User: The target is a CENP-V/GFA domain-containing protein.

Target sequence: MMPEFPMSGGCQCGAVRYSAGGLLDNPHVCHCRMCQKATGNFFAALVGVPRAVLTWTRGTPAVFESSAGIERGFCRDCGTPLFYHRRSGGHVSITIGSFDDPGAIPLVSESSRDLAAPQLGQLGHLPFDASMEEEDPEAAARIAASSRQHPDHDTQGWHAPD

Starting nanobody, numbered sequentially along the chain: QVQLAESGGGLVQAGGSLRLSCAASGRTDSLAVMGWFRQAPGKERDFVAGINLLLGKTYYADSVKGRFTITRDNYKNTLYLQMDSLKPEDTAVYYCKGYFKRGGYISGDGVWGQGTLVTVSS

This is the structural model for those sequences.
């Protein structure tokens, strides 16, 4: 029932990976425009990891200083947004979607709700399109067989298929 | 309700050693993670070393690996930082940081000590 630590994660291509020895009790969504831009999404879903228990187990993120003293980390090779970090702070806010098991991290709050994308109100009320597996199963199989996405667990010596 | 008090700072020659202590008092059973940070003149506070108190696992910044060792005395509720092979670049105020348990997670508020100055002369 309780989460097991450490929790692992990383970028899509596997060039940058981390180990989190604990999580802050603050998994949340931030709706601000900077978080929207940084993730290319309607919001950023983030959880704090104390710097004292965060290890970069493969590679290191590239960094963009998005405002004075604020760093946003991402994979230089594949672009995956990985963190938000106030340089003087004691923790790093990791993108929940970059964990190997993001479903293990329930949300507890939101910030900047008044800036939220209005399209969020449509979620759960839109019609479903047919899945790729339903419309074109051979294309779906080719995509799966040629995926260059790192598996959702730690690896040694992994490289994407040709 | 936890107070942290650093000690052991001082002046030391390059190549020398120093041991910092961080005494924790109060509700110390509420601590989940502890660590050392440092702030050099004109720079922001930066991570040095940490320990997950539940798992016993230790963590180090690349700049101090192999030279610094973090340990904890569970009976005395004291965190130590053994600093060997000191360099002038290690000159900074060193702060102890504690992070609290909250259920299966860690509280984000934490507590800082007051700091202890380490000066490494060339």
């Amino acid at each position: 029932m309780m989460p097991e630590f450490p929790m692992s994660g990383g970028c899509q291509c596997g060039a940058v990976r981390y180990s989190a020895g604990g999580l802050l009790d603050n998994p949340h969504v931030c709706h601000c425009r900077m978080c929207q831009k940084a993730t290319g999404n309607f919001f950023a879903a983030l959880v704090g990891v104390p710097r004292a228990v965060l290890t970069w187990t493969r590679g290191t993120p590239a960094v963009f200083e998005s405002s004075a003293g604020i760093e946003r980390g991402f994979c230089r090779d594949c672009g995956t947004p990985l963190f938000y970090h106030r340089r003087s702070g004691g923790h790093v806010s990791i993108t929940i979607g970059s964990f190997d098991d993001p479903g293990a991290i329930p949300l507890v709050s939101e910030s900047s709700r008044d800036l939220a994308a209005p399209q969020l109100g449509q979620l759960g009320h839109l019609p479903f399109d047919a899945s790729m597996e339903e419309e074109d199963p051979e294309a779906a199989a080719r995509i799966a067989a040629s995926s260059r996405q790192h598996p959702d667990h730690d690896t040694q010596g992994w490289h994407a298929p040709d | 309700q936890v107070q942290l008090a650093e000690s052991g700072g001082g002046l030391v020659q390059a190549g020398g050693s120093l041991r910092l202590s961080c005494a924790a008092s109060g509700r110390t059973d509420s601590l989940a993670v502890m660590g050392w940070f440092r702030q050099a003149p004109g720079k922001e506070r930066d991570f040095v070393a940490g320990i997950n108190l539940l798992l016993g696992k230790t963590y180090y910044a690349d700049s101090v690996k192999g030279r610094f060792t973090i340990t904890r005395d569970n009976y005395k509720n004291t965190l130590y930082l053994q600093m060997d092979s000191l360099k002038p670049e290690d000159t900074a105020v060193y702060y102890c940081k504690g992070y609290f348990k909250r259920g299966g997670y860690i509280s984000g508020d934490g507590v800082w000590g007051q700091g202890t100055l380490v000066t490494v002369s060339s």

Model: Every structure here is a prediction, and computation alone decides whether a mutation strengthens binding, weakens it or leaves it unchanged.

User: What does G108S do in CDR3?

Model: It is predicted to boost binding. Gly108 only grazes the target's Leu24, whereas serine hydrogen-bonds to the target's Asp25 through both backbone and side chain, which may steady the loop. This mutant becomes the parent sequence.

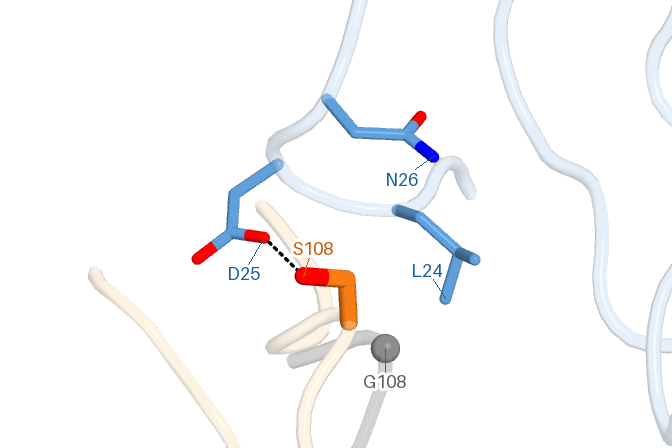
G108S near target Leu24, Asp25 and Asn26, with the old side chain gray, the new one orange and target residues blue. Here and below, any dashes link polar atoms that lie close in one sampled model; the description keeps to bonds found in a majority of the models.

User: What about D29E/S108A?

Model: The score is about level, so the parent sequence stays. CDR1 residue 29 makes no lasting target contact in either form. Ala108 loses the side-chain hydrogen bond to target Asp25 but keeps the backbone one, suggesting that the hydroxyl is dispensable.

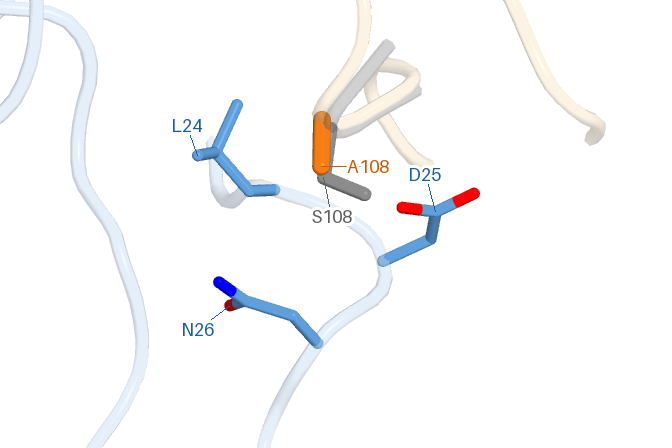
S108A near target Leu24, Asp25 and Asn26.

User: And S108L?

Model: Predicted binding is essentially unchanged, and Ser108 stays. Like alanine, leucine keeps only the backbone bond to target Asp25, which appears sufficient here.

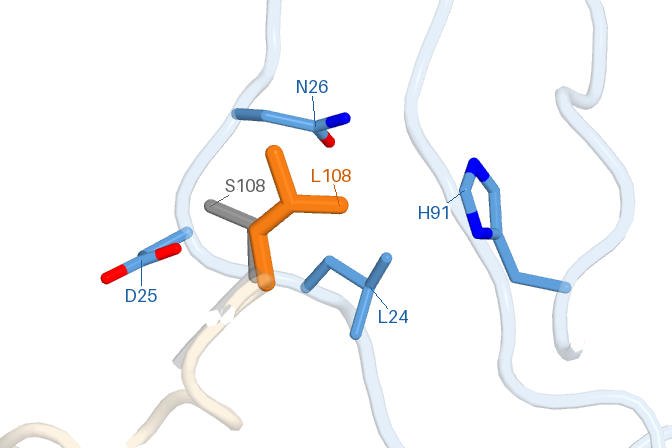
S108L with target Leu24, Asp25, Asn26 and His91.

User: How does Y105G fare?

Model: It is far inferior by the score. In CDR3, Tyr105 rests against the target's Pro3, Leu23 and Asp25, while glycine merely brushes Leu23. The binder's Ser108 also loses its side-chain bond to Asp25. The ring probably both covers this patch and supports the loop.

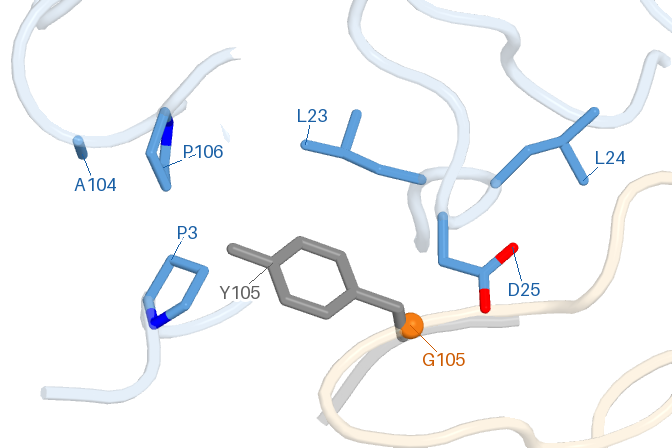
Y105G with target Pro3, Leu23, Leu24 and Asp25.

User: What about G104L, next door?

Model: The calculation disfavors it. Gly104 lies lightly against target Met2, Pro3 and Phe5, and leucine packs against Met2. That added contact doesn't explain the decline, though the loop may need glycine's flexibility.

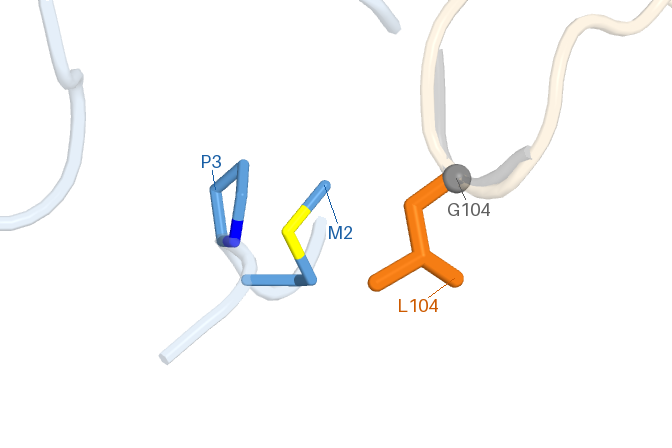
G104L beside target Met2 and Pro3.

User: What happens with Y105P?

Model: It is predicted to diminish binding sharply, and no reliable complex emerges. Proline removes the aromatic ring lying on target Pro3, Leu23 and Asp25 and restricts the backbone, either of which could unsettle CDR3.

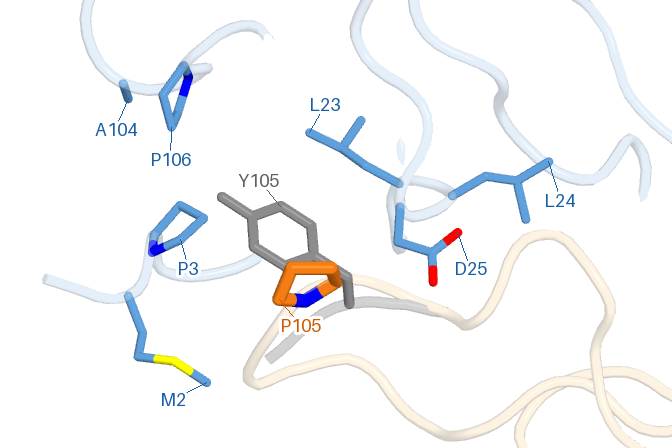
Y105P with target Pro3, Leu23, Leu24 and Asp25.

User: And I106L?

Model: This mutant is superior by the score and becomes the parent sequence. Both CDR3 side chains nestle against target Gly22, Leu23, Leu24 and Pro50, with backbone-to-backbone hydrogen bonds to Leu23 and Asp25. The binder's framework Trp112 gains contact with target Gly90, so leucine's different branching may seat the nanobody better.

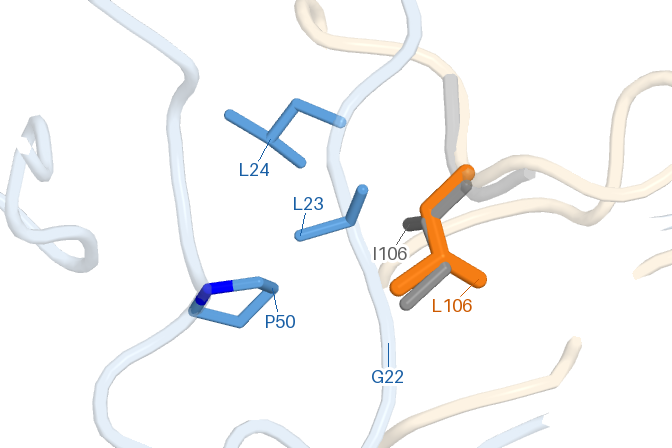
I106L among target Gly22, Leu23, Leu24 and Pro50.

User: What does V33T/Y99H do?

Model: The pair is predicted to diminish binding. In CDR1, Thr33 touches target Val53 as valine does. In CDR3, His99 keeps tyrosine's packing on target Leu24 and Pro50 but lacks its hydrogen bond to the Gly90 backbone, and the binder's Ser108 loses contact with Leu24. The missing bond is a plausible cause, but neither mutation is tested alone.

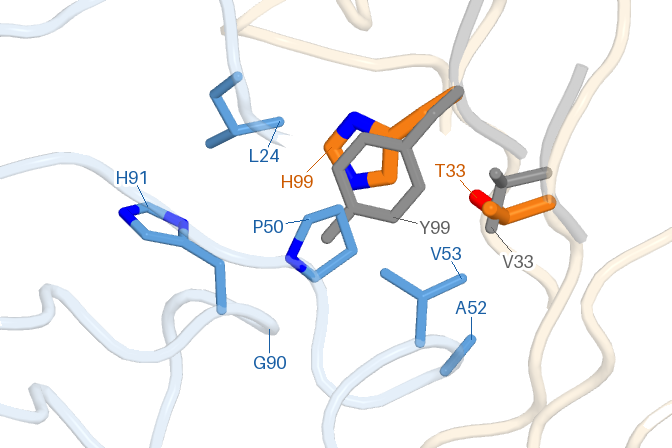
V33T/Y99H with target Leu24, Pro50, Val53 and Gly90.

User: How about L53F/S107E?

Model: The calculation favors it, making it the new parent sequence. CDR2 residue 53 has no persistent target contact before or after, and CDR3 residue 107 still only skims target Leu24 and Asp25. Elsewhere, framework Glu44 and the Arg45 backbone gain hydrogen bonds to target Ser88, and the binder's Asn52 meets target Val53. The benefit seems indirect and cannot be assigned to either mutation.

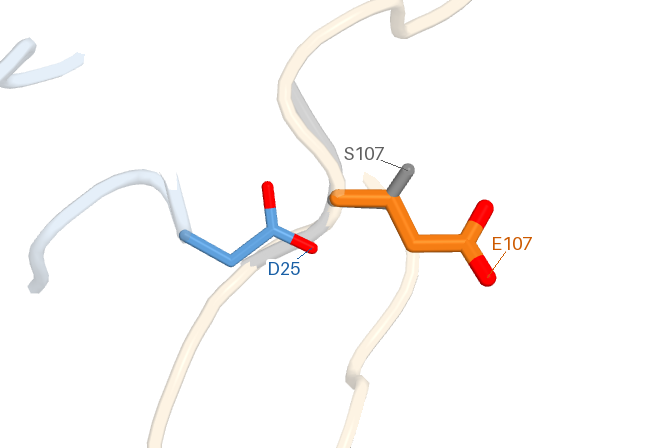
S107E near target Asp25.

User: What about L55Q in CDR2?

Model: The calculation has no real preference, so Leu55 stays. Leucine packs against target Phe5 and Gly21, while glutamine hydrogen-bonds to the Phe5 backbone, apparently an even trade.

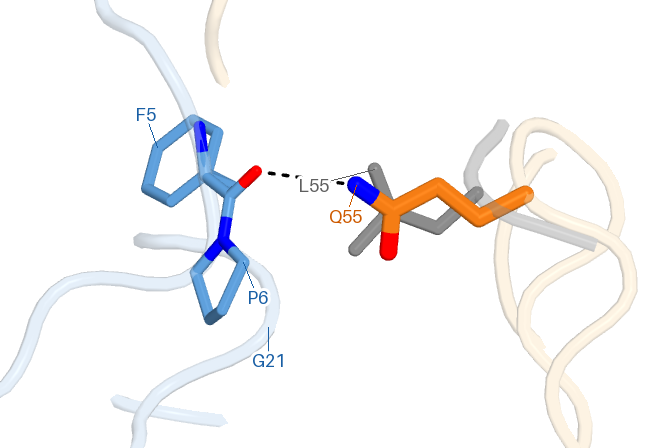
L55Q with target Phe5, Pro6 and Gly21.

User: And N52P, in the same loop?

Model: It is strongly disfavored by the calculation. Proline still touches target Val53 but cannot donate asparagine's hydrogen bond to the Gly21 backbone. The binder's Leu55 also leaves target Phe5, and the new Glu44 and Arg45 bonds to target Ser88 disappear, suggesting a wider shift.

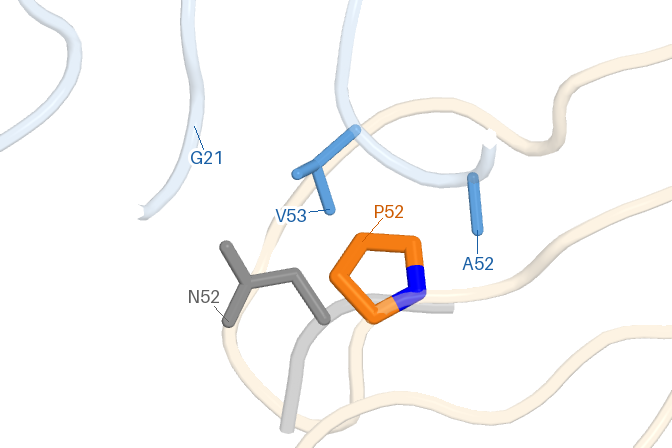
N52P with target Gly21, Ala52 and Val53.

User: How does G50S/S108D fare?

Model: A large drop in binding is predicted. In CDR2, Ser50 presses on target Ala52, which glycine hardly reaches. Asp108 loses both bonds to target Asp25, framework Phe37 leaves target Arg51, and Glu44 and Arg45 lose bonds to target Ser88. Repulsion between the aspartates or crowding at position 50 could be responsible, and this mutant cannot separate them.

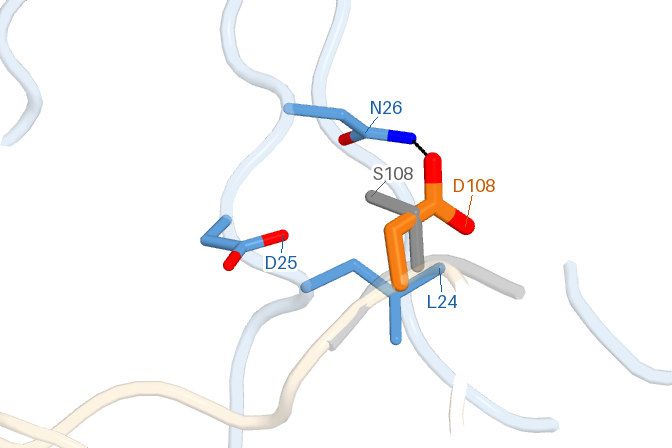
S108D near target Leu24, Asp25 and Asn26.

User: What about S108T?

Model: It roughly ties by the score, and Ser108 stays. Threonine keeps both bonds to target Asp25 and adds packing against Leu24 and Asn26, while the binder's Arg45 loses a bond to the target's Ser88 backbone.

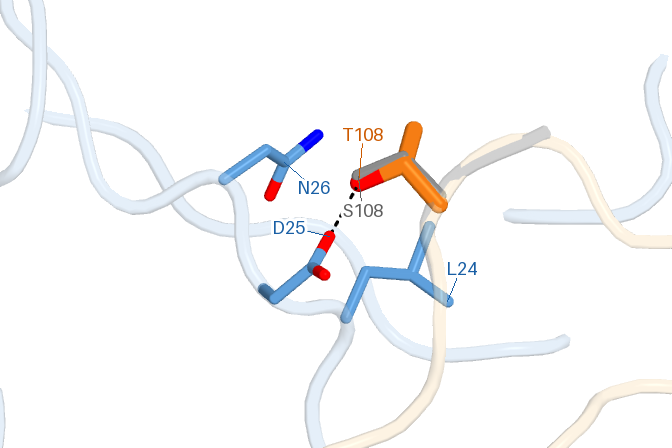
S108T near target Leu24, Asp25 and Asn26.

User: And S108L on the current parent sequence?

Model: This time it is inferior by the score. Leucine again keeps only the backbone bond to target Asp25, and now packs against Leu24 and Asn26. The contacts don't clearly explain the difference, but tolerance for leucine seems to depend on the rest of the binder, which now carries I106L/L53F/S107E.

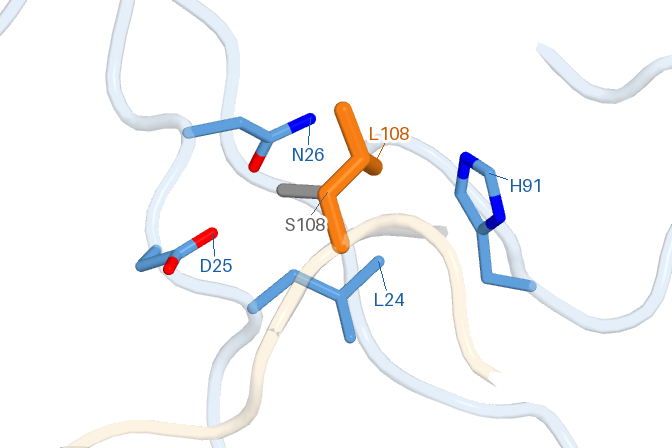
S108L with target Leu24, Asp25, Asn26 and His91.

User: What does Y105R do?

Model: It is predicted to diminish binding. Arginine lies along target Leu23, Leu24 and Asp25, but gives up tyrosine's contact with Pro3 and forms no salt bridge. The binder's Ser108 gains contact with target Asn26, while Glu44 and Arg45 lose bonds to target Ser88. A long side chain seems only a partial substitute for the ring.

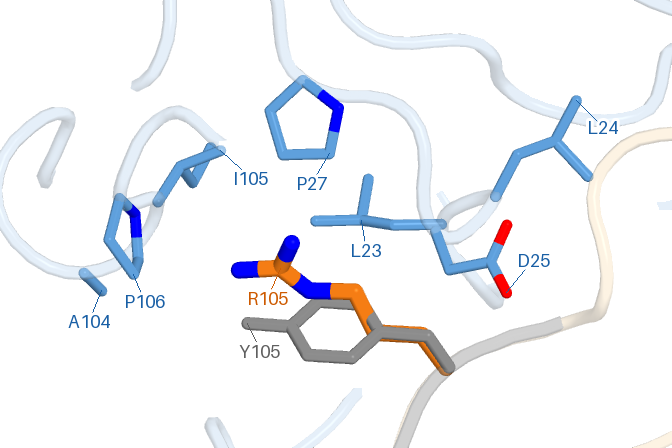
Y105R with target Leu23, Leu24, Asp25 and Pro106.

User: How about Y99P?

Model: The calculation heavily disfavors it and finds no dependable binding arrangement. Tyr99 packs against target Leu24 and Pro50 and bonds to the Gly90 backbone. Proline has neither that reach nor a hydroxyl, and may distort the base of CDR3.

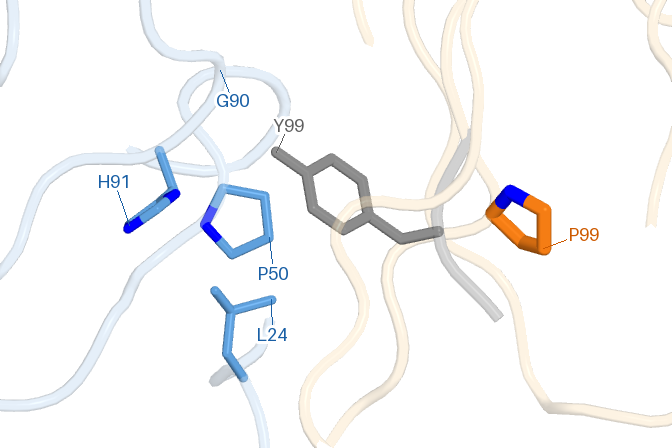
Y99P with target Leu24, Pro50, Gly90 and His91.

User: And L106W?

Model: It is much inferior by the score, with no trustworthy docked structure. Tryptophan is probably too bulky for leucine's place among target Gly22, Leu23, Leu24 and Pro50, and may disrupt the backbone pairing with Leu23 and Asp25.

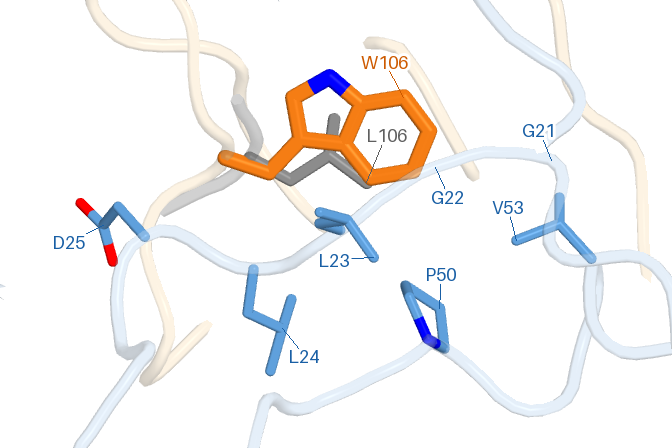
L106W with target Gly22, Leu23, Leu24, Asp25 and Pro50.

User: Which design is best overall, and what does this target want?

Model: The best carries L53F/I106L/S107E/G108S. It is far superior to the start by the score, and its interface is confidently predicted.

Final sequence: QVQLAESGGGLVQAGGSLRLSCAASGRTDSLAVMGWFRQAPGKERDFVAGINFLLGKTYYADSVKGRFTITRDNYKNTLYLQMDSLKPEDTAVYYCKGYFKRGGYLESDGVWGQGTLVTVSS

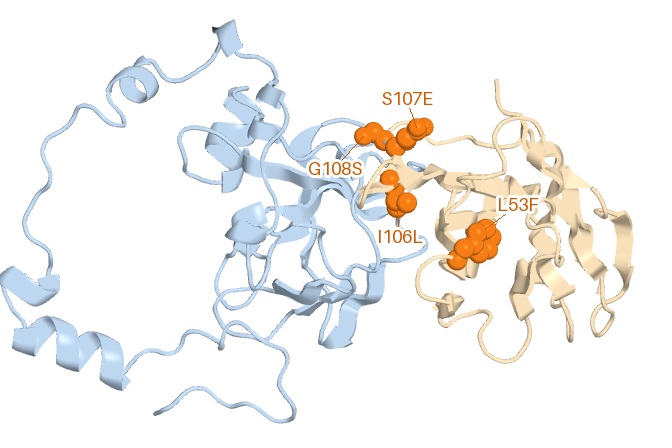
The final complex, with the target pale blue, the binder pale orange and side chains that differ from the start as orange spheres.

The predictions favor a CDR3 that pairs its backbone with the target's Leu23 and Asp25. Binder position 106 suits a medium-sized aliphatic side chain, with leucine ahead of isoleucine. Tyrosine is the preferred residue at 105, covering target Pro3 and Leu23, and at 99, reaching target Pro50 and the Gly90 backbone. Position 108 does well with serine or threonine beside target Asp25, and 104 with glycine.

In CDR2, the predictions favor keeping Asn52 bonded to target Gly21, while position 55 accepts leucine or glutamine. Phe53 and Glu107 are supported only as a pair. Other modelled contacts are not tested by mutation: the binder's Arg102 and Asp46 form salt bridges with target Asp25 and Arg51 respectively, Phe37, Phe47 and Tyr59 cover the target's Arg51 to Val53, and Glu44 and Arg45 hold target Ser88.

The calculations argue against proline at binder positions 52, 99 or 105, glycine or arginine at 105, tryptophan at 106, leucine at 104 or, in this design, at 108, and the combinations V33T/Y99H and G50S/S108D.